Designing a minibinder against a bacterial hydrolase

This site asks a binder to satisfy the backbone hydrogen bonds of a beta strand, cover greasy side chains and accommodate nearby arginines, all at once. The target is 2-hydroxy-6-oxononadienedioate/2-hydroxy-6-oxononatrienedioate hydrolase from Pseudomonadota.

Target sequence: MLDELGIAKVHIIGNSMGAHSTVGFALAHPQMVDKLVLMGGGTGGPSQFVPMPTEGIKLIGALYRDPTVENLKRMMNVFVYDASSLTEELYQQRLANILARRDHLENFVKSLQVNPKQFTDYGHRLSEIKAKTLVIWGRDDRFVPLDVGLRVIWGIPNAEMHIFNQCGHWAQWEHADAFNQMVREFFAR

Starting 66-residue minibinder: MLRFTVIVVDKDGKEYEKTIEADGEETVKLKNDKVVFRVRDNELDIPVDKKNVKEVIIFITDPLFF

Predicted structure:
Amino acid sequence: MLDELGIAKVHIIGNSMGAHSTVGFALAHPQMVDKLVLMGGGTGGPSQFVPMPTEGIKLIGALYRDPTVENLKRMMNVFVYDASSLTEELYQQRLANILARRDHLENFVKSLQVNPKQFTDYGHRLSEIKAKTLVIWGRDDRFVPLDVGLRVIWGIPNAEMHIFNQCGHWAQWEHADAFNQMVREFFAR
Amino acid sequence: MLRFTVIVVDKDGKEYEKTIEADGEETVKLKNDKVVFRVRDNELDIPVDKKNVKEVIIFITDPLFF
């Protein structure tokens, strides 16, 4: 149960699985949410143009089952549009995070098989979202294809969308300055 | 498992940021007239009196790739 804060605004930004959770929150507590930012989230069901599972979903699954630097690099080359700027330091930090959470990764993989609620399709309920919404997507997202984002924007009554060119699944990193400016301006409206 | 970054902005524009990793439904509530963010069994105390809170921003991401 959520308690009221007596505050002017609550804004929520959700990326990927976080976007799914964000939609769930906005549906459960519409009076608490002022504005939403949804990014690369699979709340609208599977792509109509790209077979599921996508290349990205296959690679992240392989990484979770076998966390090696090779599998991490393969996944990251699909995760972002241009991986050439990713450093060995970044890879080692990410791998260390993954290895420190191996029990969580194994539970996540297992829960995909036994907990279908993680994939609840909110598509039929997007029209219930009252919050003003900004949808941000990478044009070349190989995890959750762009047409899924079009279903999100089409379903939410008060929404607009921005598509970054030369952008994969990690827009907040791949276009950090533009992303940060756009979100700050959106929250100020 | 998701990563929750909670940013509270007070009426003077000062920002207080806390991050937690958890599964489940998040809760934002008052405890001793201060903001408390709860996700499942984890709590984050954010040292801002409720009367001084201007806005709350919650950023929900994957903890492995943010």

Nothing here is measured in a lab: every structure and outcome is a computed prediction. Each mutant is compared with the working design, the best so far, and its changes are dropped unless noted. Residues belong to the binder unless labelled as the target's.

Mutant 1. The changes p.Glu55Ala and p.Phe66Val trim a glutamate resting on target Lys9 and a terminal residue whose backbone hydrogen-bonds to target Arg94. Were the binder to adopt both, predicted binding would stay about the same. Ala55 only grazes target Lys9, while Val66 keeps the hydrogen bond, which presumably needs no ring.

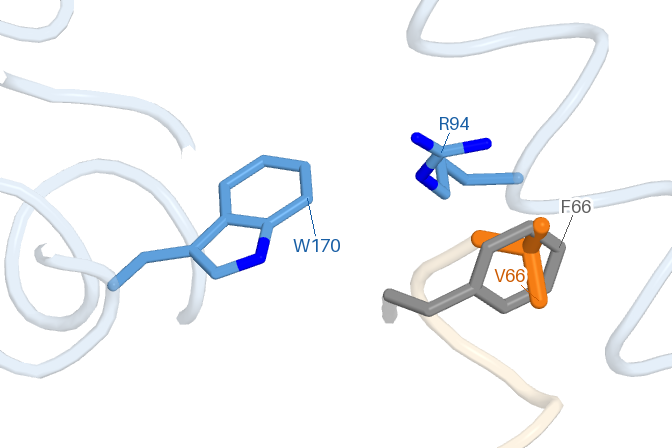
The change p.Phe66Val near target Arg94 and Trp170, with the old side chain gray, the new one orange and target residues blue. In every panel, a dashed line is a polar contact in that particular model; some don't hold up in repeat predictions, and the text doesn't count them.

Mutant 2. Here p.Thr27Val, p.Leu30Lys and p.Phe66His replace an unengaged threonine, a leucine on target Leu5 and the partner of target Arg94. Against the working design, predicted binding is roughly a tie. Val27 stays free and His66 skims target Arg94 and Trp170. Lys30 still meets target Leu5, perhaps through its hydrocarbon stem.

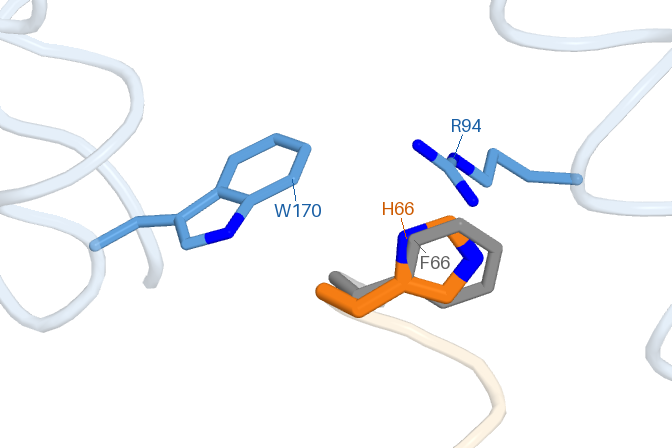
The change p.Phe66His near target Arg94 and Trp170.

Mutant 3. Alongside p.Thr27Trp and p.Leu30Asp, p.Phe65Leu removes a loop ring lying against target Ile60, Tyr64, Met75, Phe79 and Ile98. When these are applied, modelled binding should persist about unchanged. The pose shifts, Leu65 retains target Ile60 and Phe79, and Asp30 nearly leaves target Leu5. Trp27 reaches target Phe25 and Met32, possibly compensating.

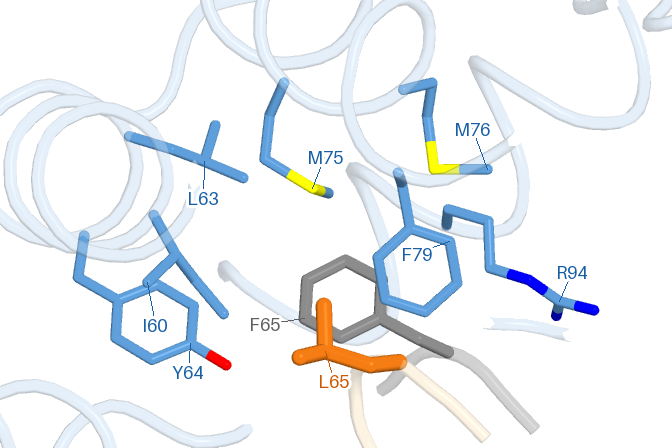
The change p.Phe65Leu among target Ile60, Tyr64, Met75 and Phe79.

Mutant 4. Three strand positions change through p.Val28His, p.Leu30Tyr and p.Phe59Leu. Val28 brushes target Met32, Leu30 meets target Leu5, and Phe59 covers target Ile13, Gln172 and Phe179. The mutant is predicted to bind about as tightly. His28 and Tyr30 make glancing contacts and Leu59 keeps only target Ile13, a loss that new packing by Glu55 and Phe66 may offset.

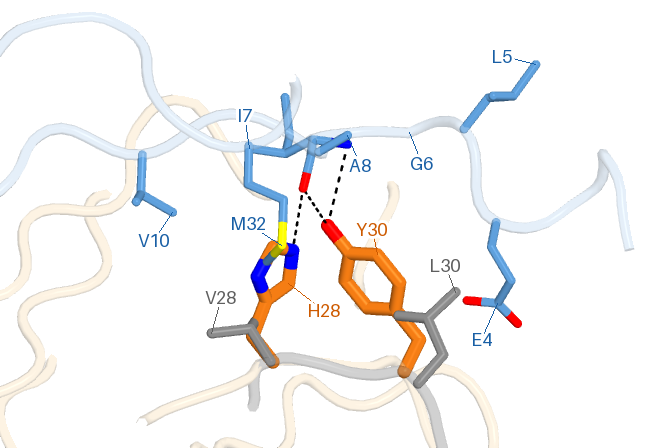
The changes p.Val28His and p.Leu30Tyr near target Leu5, Gly6, Ala8 and Met32.

Mutant 5. With p.Lys29Asn, p.Leu30Gln and p.Ile60Met, the binder swaps a free lysine, the leucine on target Leu5 and a strand residue against target Ile12 and Gly18. Adopting them would bring no real change in predicted binding. Asn29 makes little contact, Gln30 stays on target Leu5, and Met60 adds target Ser21. Largely preserved packing and backbone pairing may explain the tie.

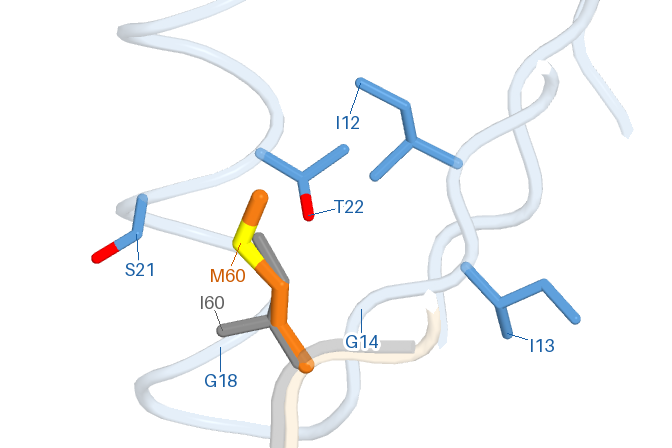
The change p.Ile60Met near target Ile12, Gly18 and Ser21.

Mutant 6. The same two strand positions take p.Lys29Leu and p.Leu30Tyr, while p.Leu64Phe replaces a loop leucine against target Tyr64, Asn97, Ile98 and Leu105. Versus the working design, the mutant has a large predicted advantage, and all three changes carry forward. In a shifted pose, Leu29 covers target Leu5, while Tyr30 pairs its backbone with target Gly6 and rests on target Ala8. Phe64 touches its surroundings only lightly. Added strand pairing may help, but no change is isolated, and Tyr30 also appears in the neutral mutant 4.

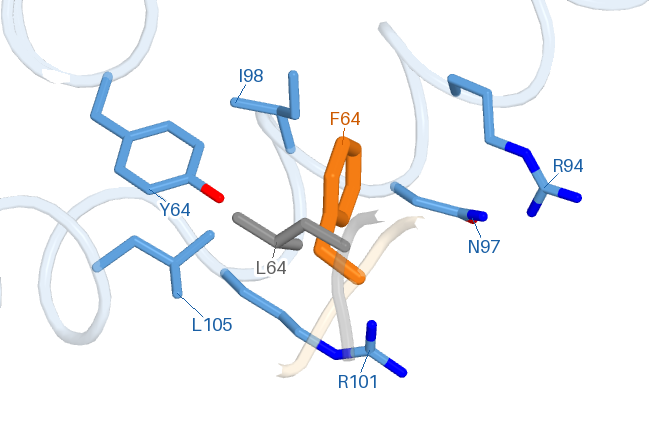
The change p.Leu64Phe near target Tyr64, Asn97, Ile98 and Arg101.

Mutant 7. The changes p.Asn32Val and p.Lys50Tyr alter loop residues without lasting contacts, and p.Ile58Val shortens a strand residue on target Val10. With these applied, predicted binding should weaken sharply. Val32 meets target Ser21 and Phe25, and Tyr50 finds target Leu5. However, the binder moves, Val58 loses target Val10 and Glu26 loses target Phe25, so the new packing may displace a better arrangement.

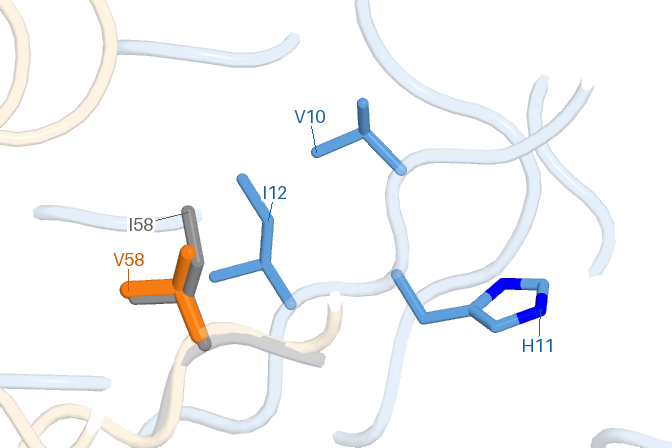
The change p.Ile58Val beside target Val10, His11 and Ile12.

Mutant 8. Here p.Glu21Asp shortens the salt-bridge partner of target Arg101, and p.Phe66Pro removes a ring from target Phe79 and Trp170. The modelled binder probably holds just as tightly. Asp21 keeps the salt bridge and Pro66 hydrogen-bonds through its backbone to target Trp170, perhaps making up for the ring.

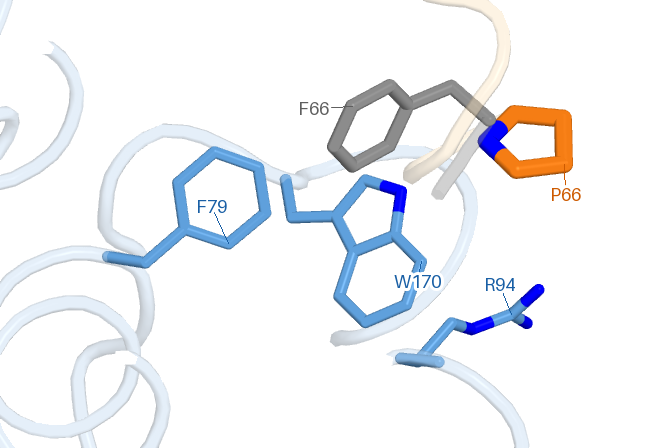
The change p.Phe66Pro near target Phe79, Arg94 and Trp170.

Mutant 9. This mutant combines p.Val28Asn, p.Asn32Lys and p.Phe59Leu. Val28 now pairs with target Ala8 and contacts target Val10, Asn32 is free, and Phe59 spans target Ile13, Gln172 and Phe179. Were the binder to take these on, predicted binding would fall. The pose shifts, Asn28 merely brushes target His29, Lys32 stays free and Leu59 retains only target Ile13. Since mutant 4 tolerates Leu59, positions 28 and 32 are likelier causes.

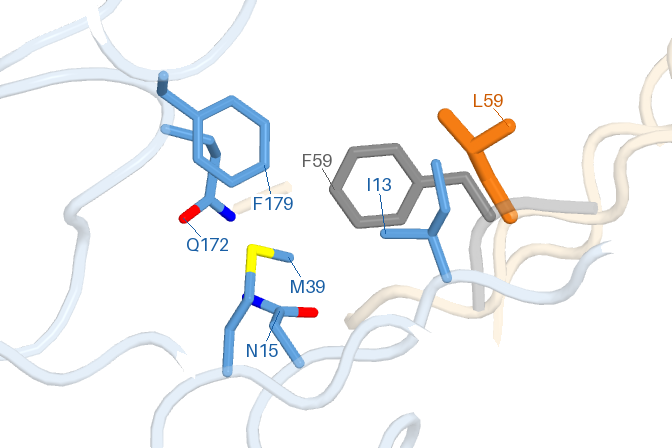
The change p.Phe59Leu near target Ile13, Gln172 and Phe179.

Mutant 10. Pairing p.Glu21Asp with p.Ile58Val shortens the partners of target Arg101 and Val10. Against the working design, computed binding comes out about even. Val58 loses its packing, but its backbone bonds to target His11 and Ile13 survive, as does the salt bridge, and these apparently suffice.

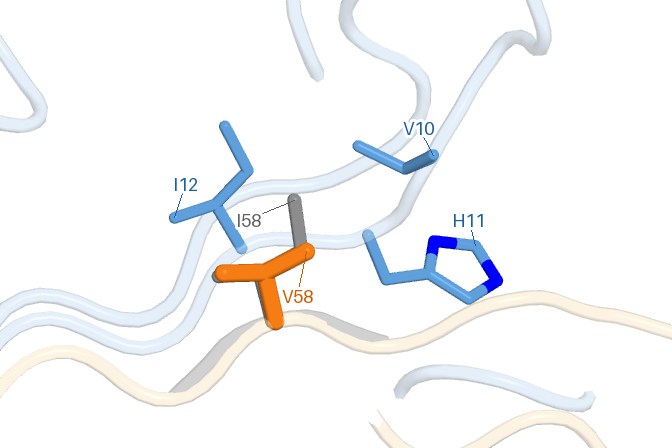
The change p.Ile58Val beside target Val10, His11 and Ile12.

Mutant 11. The changes p.Leu29Glu, p.Tyr30Leu and p.Ile60Val affect the residues on target Leu5, target Gly6 and Ala8, and target Ile12 and Gly18, respectively. When they are applied, modelled binding should weaken greatly. Glu29 disengages, Leu30 loses the backbone pairing and Val60 no longer reaches target Ile12. Lost pairing and hydrophobic cover could both contribute.

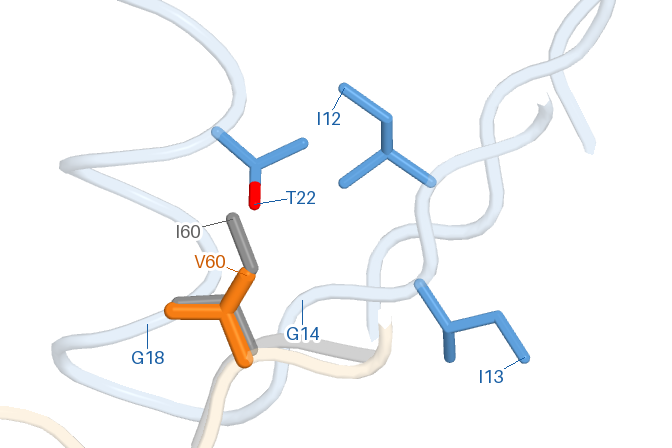
The change p.Ile60Val near target Ile12, Ile13 and Gly18.

Mutant 12. Here p.Glu21Lys reverses the charge facing target Arg101, p.Glu25Asn replaces a loop residue that lies on target Phe25 and hydrogen-bonds to target His29, and p.Pro63Tyr replaces an unengaged proline. The prediction is much looser binding. Lys21 and Asn25 hold no contacts, and Tyr63 only skims target Arg101. Losing both acidic partners is a plausible cause, as is a floppier loop.

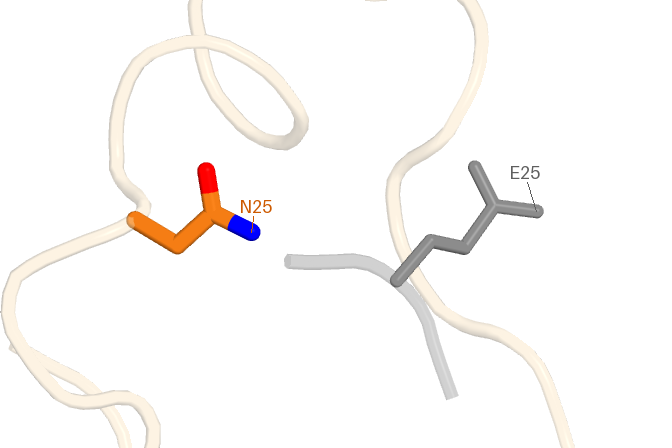
The change p.Glu25Asn, with the old binder laid onto the new pose and no target residue near enough to draw.

Mutant 13. The pair p.Asn32Val and p.Ile58Val revisits the free loop asparagine and the isoleucine on target Val10. Taking on both would bring a large predicted loss of binding. Val32 finds no partner and Val58 keeps just its backbone bonds. Because mutant 10 tolerates Val58, suspicion falls on Val32, though the contacts do not explain why.

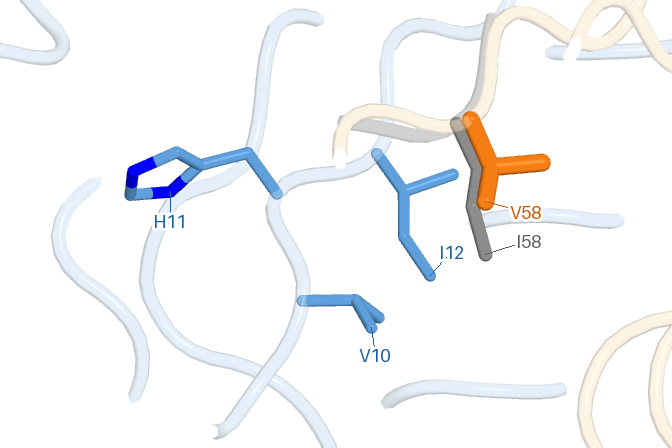
The change p.Ile58Val beside target Val10, His11 and Ile12.

Mutant 14. With p.Thr27Val and p.Phe66Pro, the binder gives up a threonine grazing target Ile7 and the ring on target Phe79 and Trp170. In predicted binding, the advantage goes to the working design. Val27 brushes target Phe25 and Pro66 bonds to target Trp170. Each change appears in an earlier tie, so the cause may be this mutant's shifted pose, which loses packing by Glu26 and Ile58.

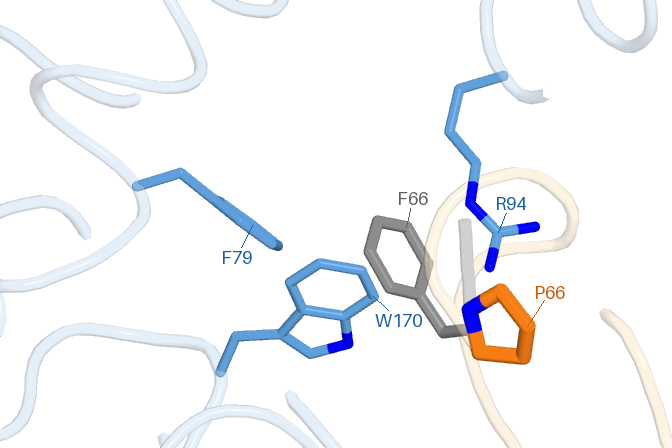
The change p.Phe66Pro near target Phe79, Arg94 and Trp170.

Mutant 15. The changes p.Asn32Tyr, p.Phe64Gln and p.Phe66Tyr replace the free asparagine, a ring loosely touching target Tyr64 and its neighbours, and the ring on target Phe79 and Trp170. Once they are applied, binding is expected to weaken. Tyr32 stays free, Gln64 settles on target Asn97 and Ile98, and Tyr66 moves to target Arg94. The contacts single out no cause.

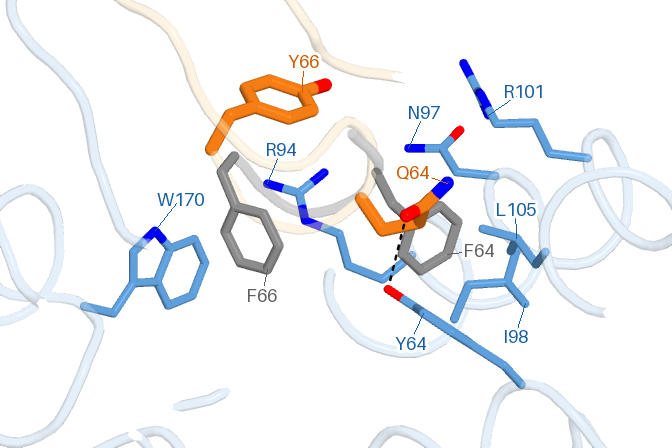
The changes p.Phe64Gln and p.Phe66Tyr near target Arg94, Asn97, Ile98 and Trp170.

Mutant 16. Here p.Phe4Tyr alters a strand residue with no stable target contact, and p.Glu26Met replaces a glutamate lying on target Phe25. The modelled binder probably holds more tightly, and both changes carry forward. Tyr4 remains unengaged, while Met26 spans target Ile12 and Phe25. A flexible nonpolar chain likely suits this greasy patch better than a charge, although neither change is tested alone.

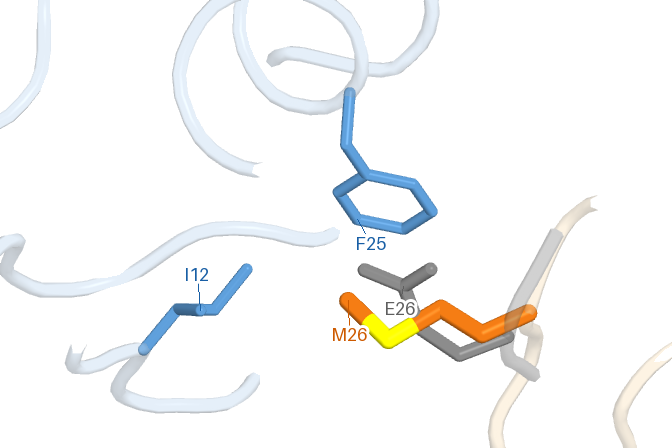
The change p.Glu26Met near target Ile12 and Phe25.

Mutant 17. This mutant joins p.Ile58Met and p.Phe64Gln. Ile58 contacts target Val10, and Phe64 now sits against target Tyr64, Asn97, Ile98, Arg101 and His104. Were both adopted, predicted binding would drop. Met58 keeps only its backbone bonds, and Gln64 engages just target Tyr64, with a hydrogen bond that apparently cannot repay the lost packing.

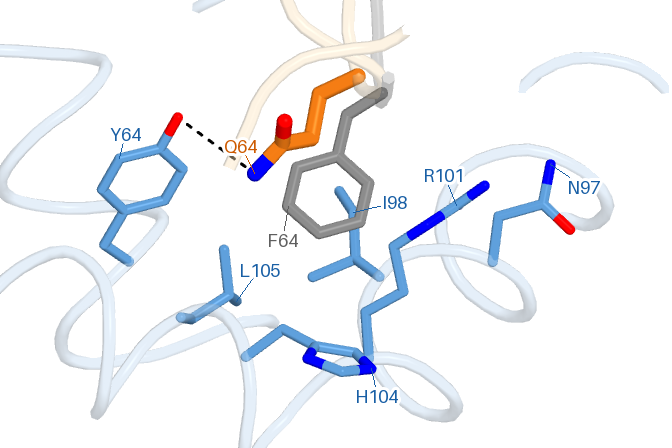
The change p.Phe64Gln among target Tyr64, Asn97, Ile98, Arg101 and His104.

Mutant 18. The changes p.Asp62Pro and p.Phe65Leu replace an aspartate skimming target Tyr64 and a ring among target Ile60, Tyr64, Met75, Met76 and Phe79. Against the working design, predicted binding is about level. Leu65 nearly disengages, but Pro62 meets target Ser16 and Trp170, and Phe66 reaches target Met76 and Val80, so neighbouring residues seem to compensate.

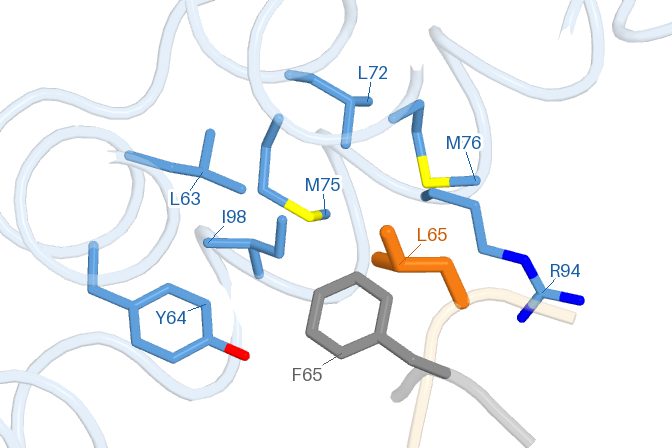
The change p.Phe65Leu near target Tyr64, Met75, Met76 and Arg94.

The best design overall is mutant 16, carrying p.Phe4Tyr, p.Glu26Met, p.Lys29Leu, p.Leu30Tyr and p.Leu64Phe. It is predicted to bind far better than the start, with a confidently modelled interface.

Final sequence: MLRYTVIVVDKDGKEYEKTIEADGEMTVLYKNDKVVFRVRDNELDIPVDKKNVKEVIIFITDPFFF

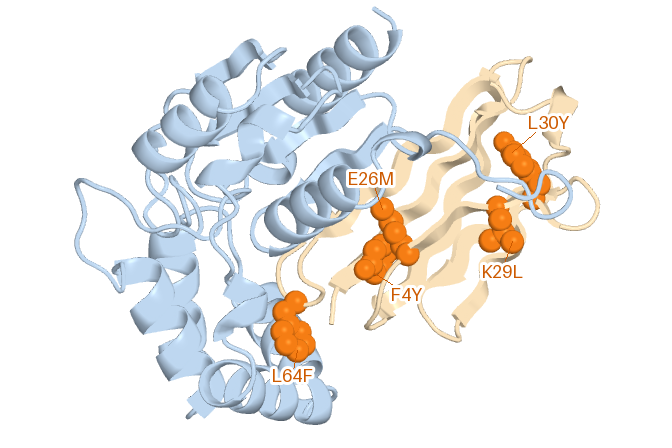
The final complex, with the target pale blue, the binder pale orange and side chains that differ from the start as orange spheres.

The predictions favor a binder that pairs backbones with this target in two places: positions 56, 58 and 60 along target His11 to Asn15, and Val28 and Tyr30 along target Ala8 and Gly6. Around these they favor nonpolar side chains, namely Met26, Leu29, Ile58 and Ile60, plus an acid of either length at 21 facing target Arg101. Phe64 and Phe65 cover the target's helices, although leucine can serve at 65 when other contacts form.

They argue against replacing Asn32, despite its lack of steady target contact. Asn28, Glu29, Val60, Gln64 and a positive charge at 21 also look best avoided, with the caution that each appears only alongside other changes.